Client: Which surface does my minibinder cover? The target is a helix-turn-helix domain protein from Lactobacillales.

Target: MQKMTLKTLRTLKNWRQADAAKAIDVSVNTWGNWERGKTEPTVTQAYQIATTFGVSIDDIIFLHKIAV

Starting binder: SEEREELEIKILRTKAKINRGLSEMMEKYPDDPGFEEALAINEKASAYMSEALTASVEELKKLLKLMKKELKKMHKVVRSVREKYGVKPSEDDD

Modelled complex:
């Protein structure tokens, strides 16, 4: 299984939330809300994330917090 | 547009729920035949999400409906498999 959360993708690159937010051109608060599952990116932003981290979009977990 | 963004967010949310169902099947029921069905559902949903990148607002509405149909299929698969392996019927009907 190779599915990873946004937080895992970011921390594997040794990036802060601010670094990931800058890479996707969103605010740090927006990125942080995505990591916590409070909001979701658009499909367009989800593909930008996949490209930025070099993974398939199907390997990214966007809703991990909702399962709690 | 605001309408376009709302539709995209709903599509991603629906796809993420499908992914969660697939992940449960992979982690808990990898040898059950329902896992192959879950894989097929997810593959179709991924194709719909890819189409959304270049879709018009009207096409996004259709894609969202198709995605929700796949989510219903995934819920049915996961529920059926859970009942097969994880839900014991009440045996005390006295």
């Amino acid at each position: 299984m190779q599915k990873m959360t946004l937080k895992t993708l970011r921390t594997l690159k040794n990036w802060r939330q601010a670094d990931a937010a800058k890479a996707i051109d969103v605010s740090v608060n927006t990125w942080g809300n995505w990591e916590r599952g409070k909001t979701e990116p658009t499909v367009t932003q989800a593909y930008q994330i996949a490209t930025t981290f070099g993974v398939s979009i199907d390997d990214i977990i966007f809703l991990h917090k909702i399962a709690v | 547009s605001e309408e376009r963004e709302e539709l995209e967010i709903k599509i991603l949310r629906t796809k993420a729920k499908i992914n969660r169902g697939l992940s449960e099947m992979m982690e808990k029921y990898p040898d059950d035949p329902g896992f192959e069905e879950a894989l097929a559902i997810n593959e179709k949903a991924s194709a719909y999400m890819s189409e959304a990148l270049t879709a018009s607002v009207e096409e996004l509405k259709k894609l969202l409906k198709l995605m929700k149909k796949e989510l219903k299929k995934m819920h049915k698969v996961v529920r059926s498999v859970r009942e097969k392996y994880g839900v014991k019927p009440s045996e005390d009907d006295d």

Consultant: It covers a hydrophobic patch formed by target V43, A46, Y47 and I57 in helices and P41, F62 and L63 in loops, alongside polar T42 and T44 and acidic E40 and D58. The binder's first two helices face it. All structures and binding outcomes here are computed predictions, not measurements.

Client: The first step is N42->K + S50->K in binder helix 2, where N42 grazes target D58 and S50 grazes target Y47. Is the predicted effect on affinity positive, negative, or null?

Consultant: Positive, so this becomes the current lead. K50 still only brushes target Y47, and K42 sits near the like-charged target K3. Packing shifts elsewhere, with binder R20 gaining target L63 and binder A52 gaining target V43, but the substituted residues' own contacts don't explain the gain.

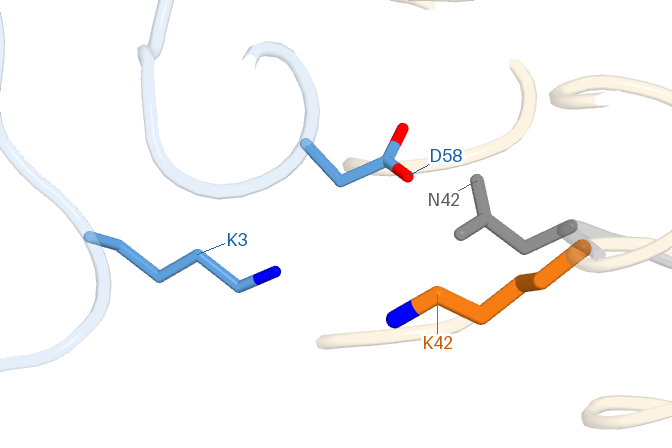
N42->K near target K3 and D58, with the old side chain gray, the new one orange and target residues blue. In every panel, a dashed line is a polar contact in that particular model; only those that persist from model to model count as bonds in the text.

Client: Binder L53, in helix 2, rests against target V43 and Y47. Does L53->K improve predicted binding?

Consultant: No, it makes it much worse, and the binder has no reliable placement. Lysine probably brings a charge onto a hydrophobic spot that leucine covers well.

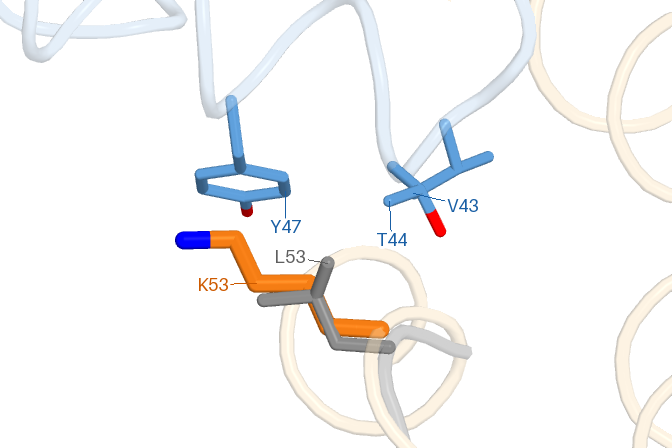
L53->K overlaid on the earlier pose, with target V43, T44 and Y47.

Client: Binder M49, in helix 2, lies against target V43, Y47 and I57, while binder K44 has no steady partner. True or false: K44->R + M49->F makes a weaker predicted binder.

Consultant: True, far weaker, with no dependable binding mode. A rigid ring may not fit where methionine can bend, though the two substitutions aren't separated.

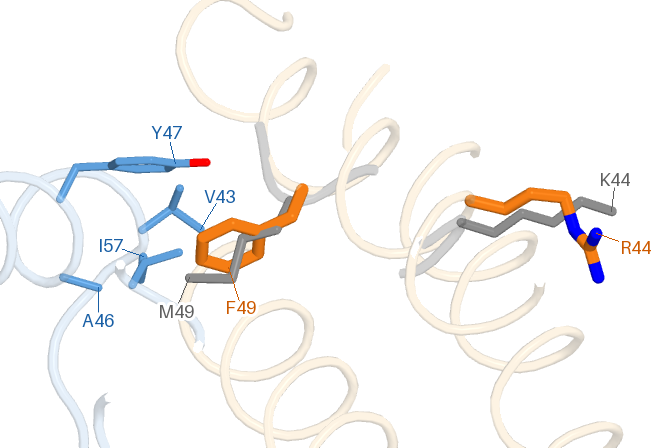
M49->F + K44->R, with target V43, A46, Y47 and I57.

Client: In helix 1, binder E5 touches target T42 and binder R20 touches target L63. Is it true, as my colleague thinks, that E5->R + R20->I should bind more poorly than the current lead?

Consultant: Yes, much more poorly, by prediction. Both new side chains keep those partners, while binder L12 loses target E40. The contacts don't readily explain so large a drop.

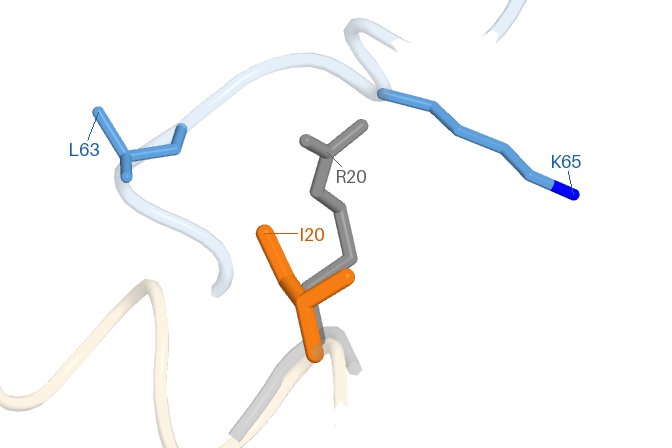
R20->I, with target L63 and K65.

Client: In helix 1, binder E8 hydrogen-bonds to target V43 and T44, and binder K15 forms a salt bridge with target D58. Binder L53 covers target V43 and Y47, while binder loop residue D92 has no steady partner. Can you tell me whether E8->V + K15->R + L53->Y + D92->A damages the interface?

Consultant: Yes, predicted binding suffers greatly, and no clear pose emerges. Valine cannot make glutamate's side-chain hydrogen bonds, and tyrosine may be too bulky for leucine's place, but this step can't assign the loss to any one substitution.

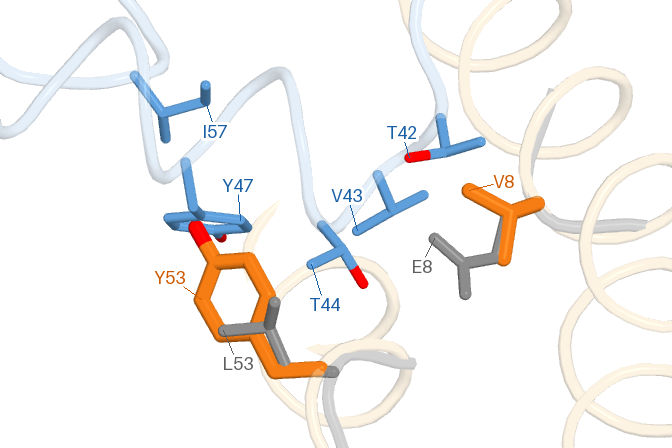
L53->Y + E8->V overlaid on the earlier pose, with target T42, V43, T44, Y47 and I57.

Client: Binder R20 lies against target L63. Would binding be better or worse after R20->W alone?

Consultant: Far worse, the prediction suggests. W20 hydrogen-bonds to the backbone of target I66 and lies against I66 and V68, while binder K17 loses target L63 and binder L12 loses target E40. Contacts with the target's tail may be a poor trade for those with its L63, though that wouldn't explain the isoleucine variant.

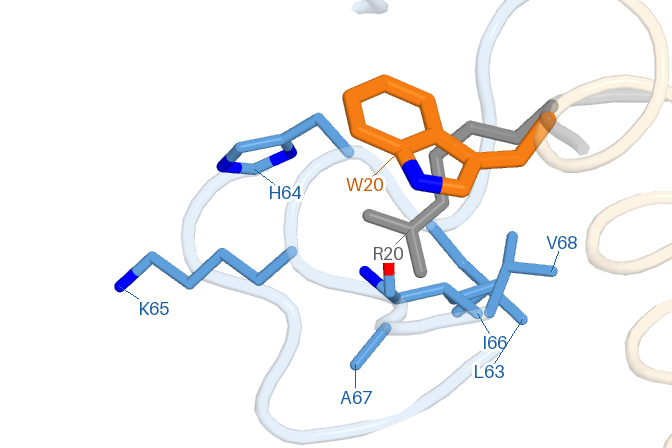
R20->W, with target residues L63 through V68.

Client: Binder I9, in helix 1, touches target T42, binder L53 covers target V43 and Y47, and binder loop residues D92 and D94 have no steady contacts. Is the predicted effect of I9->L + L53->N + D92->N + D94->M positive, negative, or null?

Consultant: Strongly negative, with no settled pose. Putting a polar residue at 53 is a plausible cause, as with lysine, but the other substitutions may contribute.

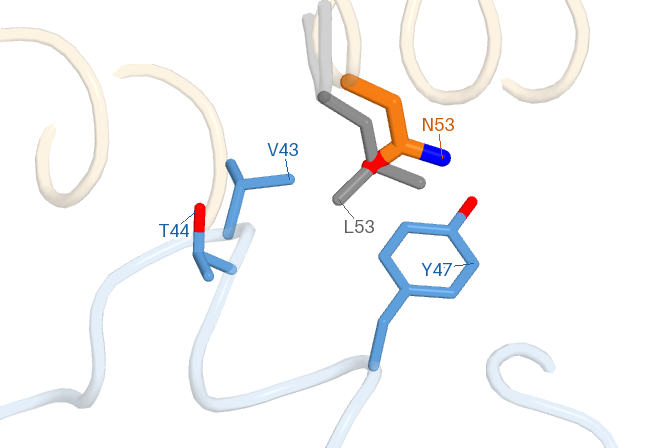
L53->N overlaid on the earlier pose, with target V43, T44 and Y47.

Client: Binder E5 touches target T42. Binder E8 lies against target T42 and V43, hydrogen-bonding to the V43 and T44 backbone and the T44 side chain. Does E5->A + E8->Q improve predicted binding?

Consultant: No, it makes it much worse, and the binder's position becomes uncertain. E8 appears to cap the start of a target helix, where exposed backbone NH groups welcome a negative charge. Neutral glutamine would do that less well, though losing E5 may also matter.

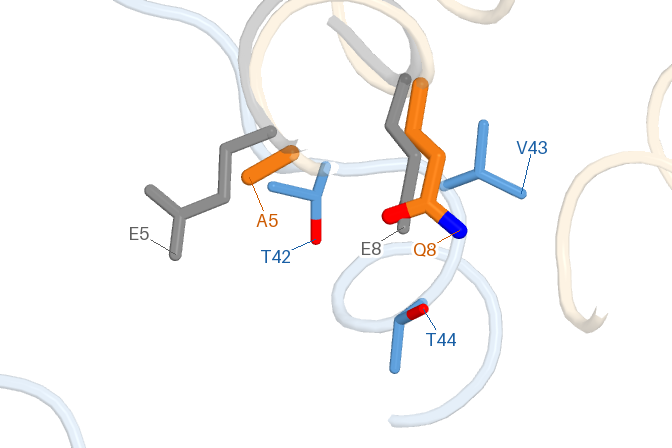
E8->Q + E5->A overlaid on the earlier pose, with target T42, V43 and T44.

Client: Binder A16, in helix 1, touches target L63. True or false: A16->M weakens predicted binding.

Consultant: False, it strengthens it, and the substitution joins the current lead. M16 reaches both target F62 and L63, probably filling hydrophobic space that alanine leaves empty. Target D58 gains a hydrogen bond from binder N19 and a salt bridge from binder K42, which no longer sits near target K3. Binder M49 loses target I57, and binder L12 trades target E40 for A46, so that E40 contact seems dispensable.

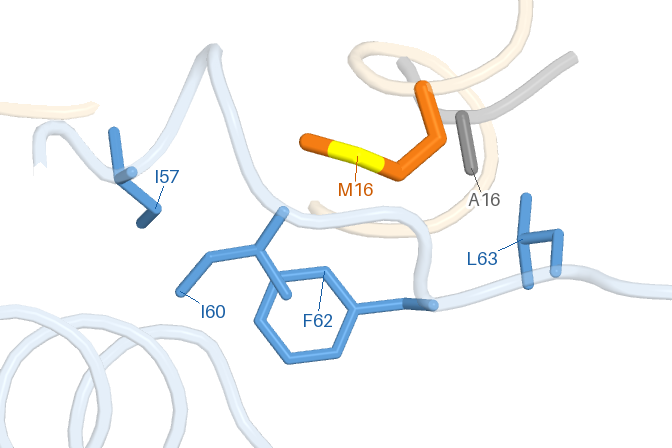
A16->M, with target I57, I60, F62 and L63.

Client: Binder I9 rests on target T42, binder S23 skims target K3, and H75 and E83 in binder helix 3 have no lasting contacts. My colleague expects I9->R + S23->N + H75->K + E83->K to bind more poorly than the current lead. What is your opinion?

Consultant: It is predicted to bind more strongly, and all four carry forward in the current lead. R9 keeps target T42, lies along target E40 and hydrogen-bonds to its backbone. Binder M49 regains target I57, and binder L53 adds target T44. The other three substitutions add no contacts, making R9 the likeliest contributor, though no variant isolates it.

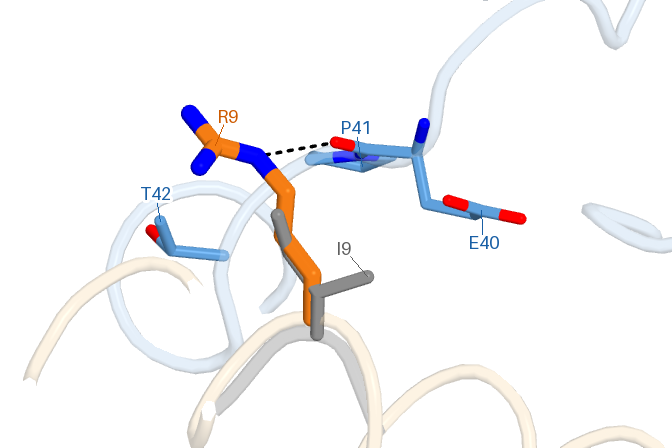
I9->R, with target E40, P41 and T42.

Client: Binder M16 now spans target F62 and L63. Would M16->Y damage the interface?

Consultant: Yes, binding is expected to suffer. Y16 keeps target F62 but loses L63. A stiff ring presumably follows this loop less well than flexible methionine.

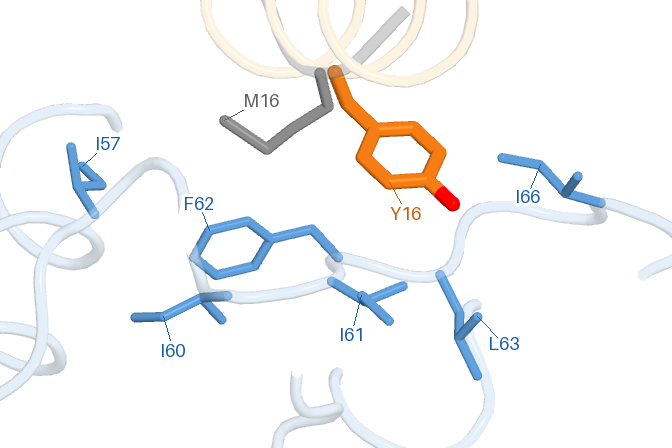
M16->Y, with target I57, I60, F62 and L63.

Client: Binder E8 hydrogen-bonds to target V43 and T44, and binder L12, a turn along helix 1, sits against target P41 and A46. Would binding be better or worse after E8->P + L12->Y?

Consultant: Much worse, as modelled, and no convincing complex emerges. Proline cannot supply glutamate's hydrogen bonds and may distort the helix, while tyrosine may crowd leucine's site. Either could be responsible.

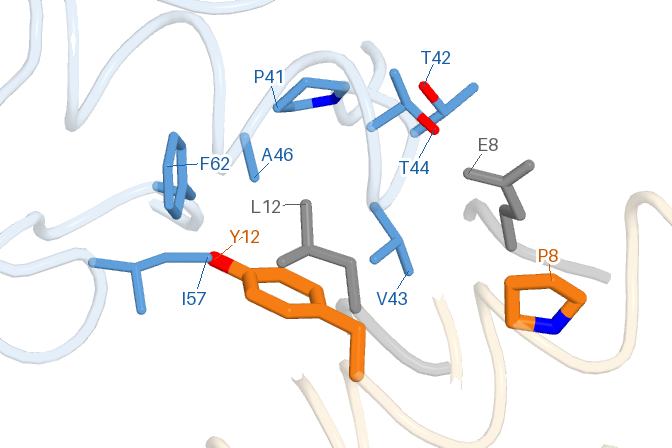
L12->Y + E8->P, with target P41, V43, T44, A46 and F62.

Client: Take E8->W + R9->N + R20->F + M49->L. In order, the old residues bond to target V43 and T44, bond to target E40, brush target L63, and cover target V43, Y47 and I57. Is the predicted effect positive, negative, or null?

Consultant: Negative, by a wide margin, with no trustworthy pose. Losing the hydrogen bonds made at 8 and 9 could explain it, but the four effects can't be separated.

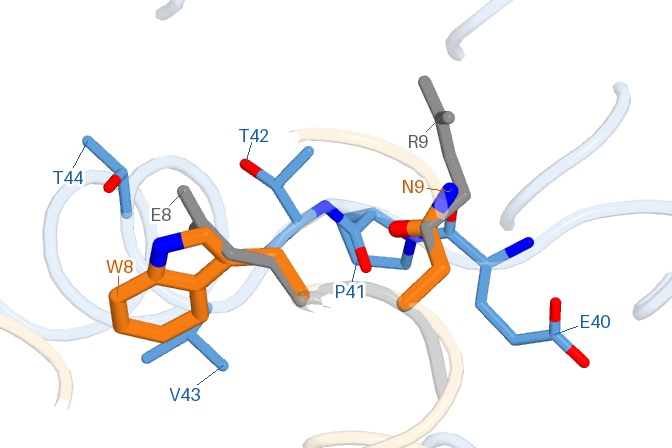
E8->W + R9->N overlaid on the earlier pose, with target E40 through T44.

Client: Binder R13, in helix 1, forms a salt bridge with target E40, and binder E8 bonds to target V43 and T44. Does E8->D + R13->H improve predicted binding?

Consultant: No, it makes it far worse. D8 keeps the bond to the target V43 backbone but loses those to T44. H13 touches target E40 and L63, with a hydrogen bond replacing the salt bridge, and binder E5 loses target T42. Aspartate seems too short despite its charge, though histidine may share the blame.

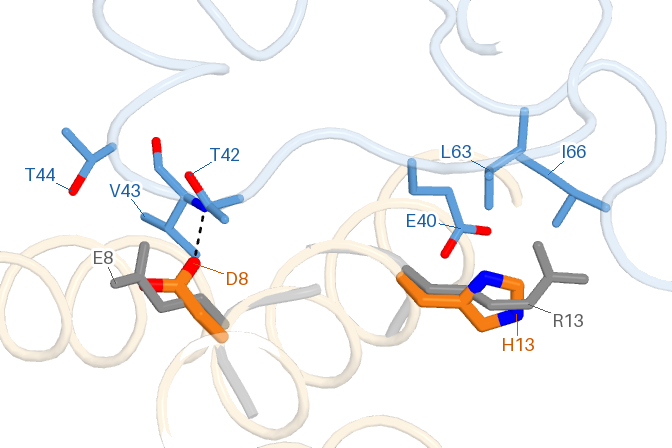
E8->D + R13->H, with target E40, T42, V43, T44 and L63.

Client: True or false: E8->V alone, replacing the glutamate against target T42, V43 and T44, weakens predicted binding.

Consultant: True, greatly, and the binder can't be placed with confidence. This step isolates position 8. Valine's side chain makes no hydrogen bonds, which supports the idea that the helix cap matters.

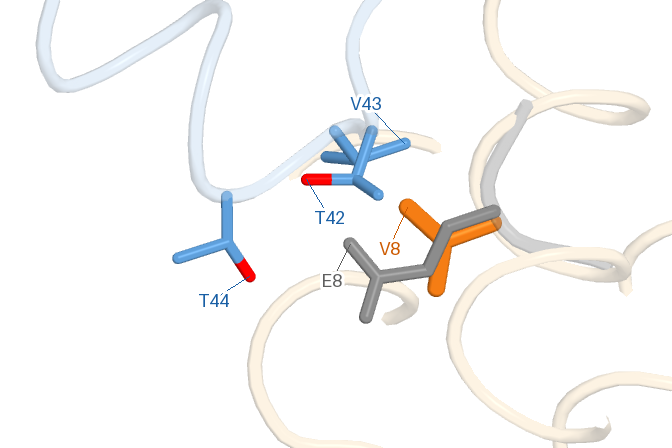
E8->V overlaid on the earlier pose, with target T42, V43 and T44.

Client: Binder M49 nestles among target V43, Y47 and I57. Is my colleague justified in expecting M49->W to bind more poorly than the current lead?

Consultant: Yes, predicted binding is far poorer. W49 keeps those partners, adds target A46 and hydrogen-bonds to target Y47, and binder A52 gains target V43. However, binder E8 loses its bond to the target T44 side chain. The bulky ring may shift the binder enough to disturb the cap, outweighing the added contacts.

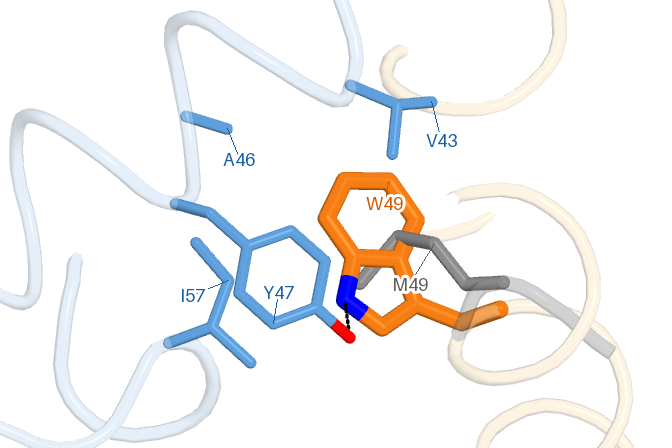
M49->W, with target V43, A46, Y47 and I57.

Client: Binder E8 and L53 both meet target V43 and T44, and L53 also covers target Y47. Can you say whether E8->I + L53->V damages the interface?

Consultant: Yes, predicted binding suffers severely, with no well-defined arrangement. Isoleucine presumably fails at 8 as valine does, so the cost of shortening residue 53 remains unknown.

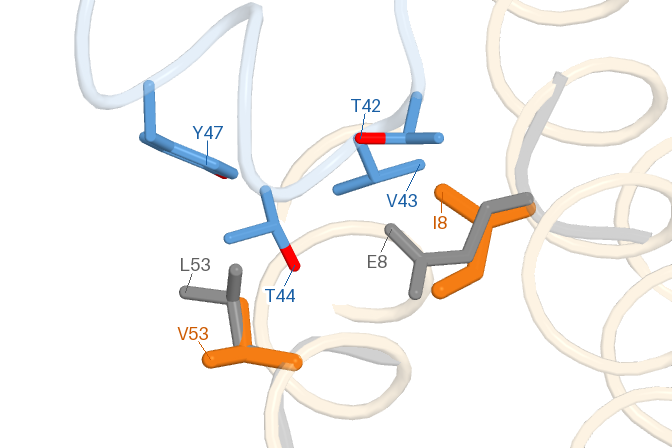
E8->I + L53->V overlaid on the earlier pose, with target T42, V43, T44 and Y47.

Client: Binder M16 contacts target F62 and L63, and binder K42 forms a salt bridge with target D58. Would binding be better or worse after M16->N + K42->M?

Consultant: Far worse, by prediction. N16 retains only target F62, and M42 scarcely reaches target D58, which swaps its hydrogen bond with binder N19 for one with binder S46. Reduced hydrophobic cover and the missing salt bridge may both contribute.

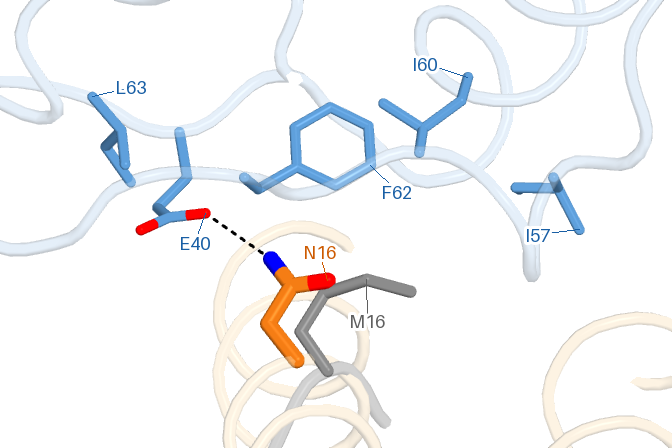
M16->N, with target E40, I57, I60, F62 and L63.

Client: Which design ranks best overall?

Consultant: The one carrying I9->R + A16->M + S23->N + N42->K + S50->K + H75->K + E83->K. It is predicted to bind far better than the start, with a confidently modelled interface.

Final binder: SEEREELERKILRTKMKINRGLNEMMEKYPDDPGFEEALAIKEKASAYMKEALTASVEELKKLLKLMKKELKKMKKVVRSVRKKYGVKPSEDDD

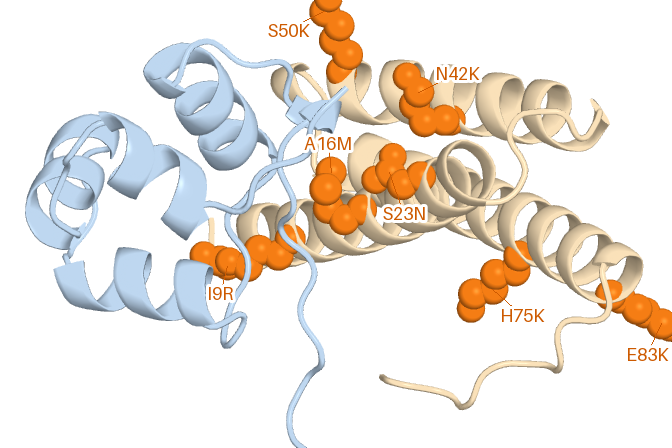
The final complex, with the target pale blue, the binder pale orange and side chains that differ from the start as orange spheres.

Client: What does this target want from a binder?

Consultant: The predictions favor glutamate at binder position 8, apparently for the charge and reach to cap the target helix at V43 and T44. They favor aliphatic or flexible hydrophobic side chains on the patch: binder L12 on target P41 and A46, binder M16 across target F62 and L63, and binder M49 and L53 over target V43 and Y47. Around these, they favor basic or hydrogen-bonding partners for the acids: binder R9 and R13 for target E40, and binder K15, N19 and K42 for target D58.

They argue against replacing binder E8, putting charged or polar residues at 53, or placing aromatic rings at 16 or 49. Binder R20 is also best kept, since every variant with a hydrophobic replacement fares far worse, although only tryptophan is tried alone.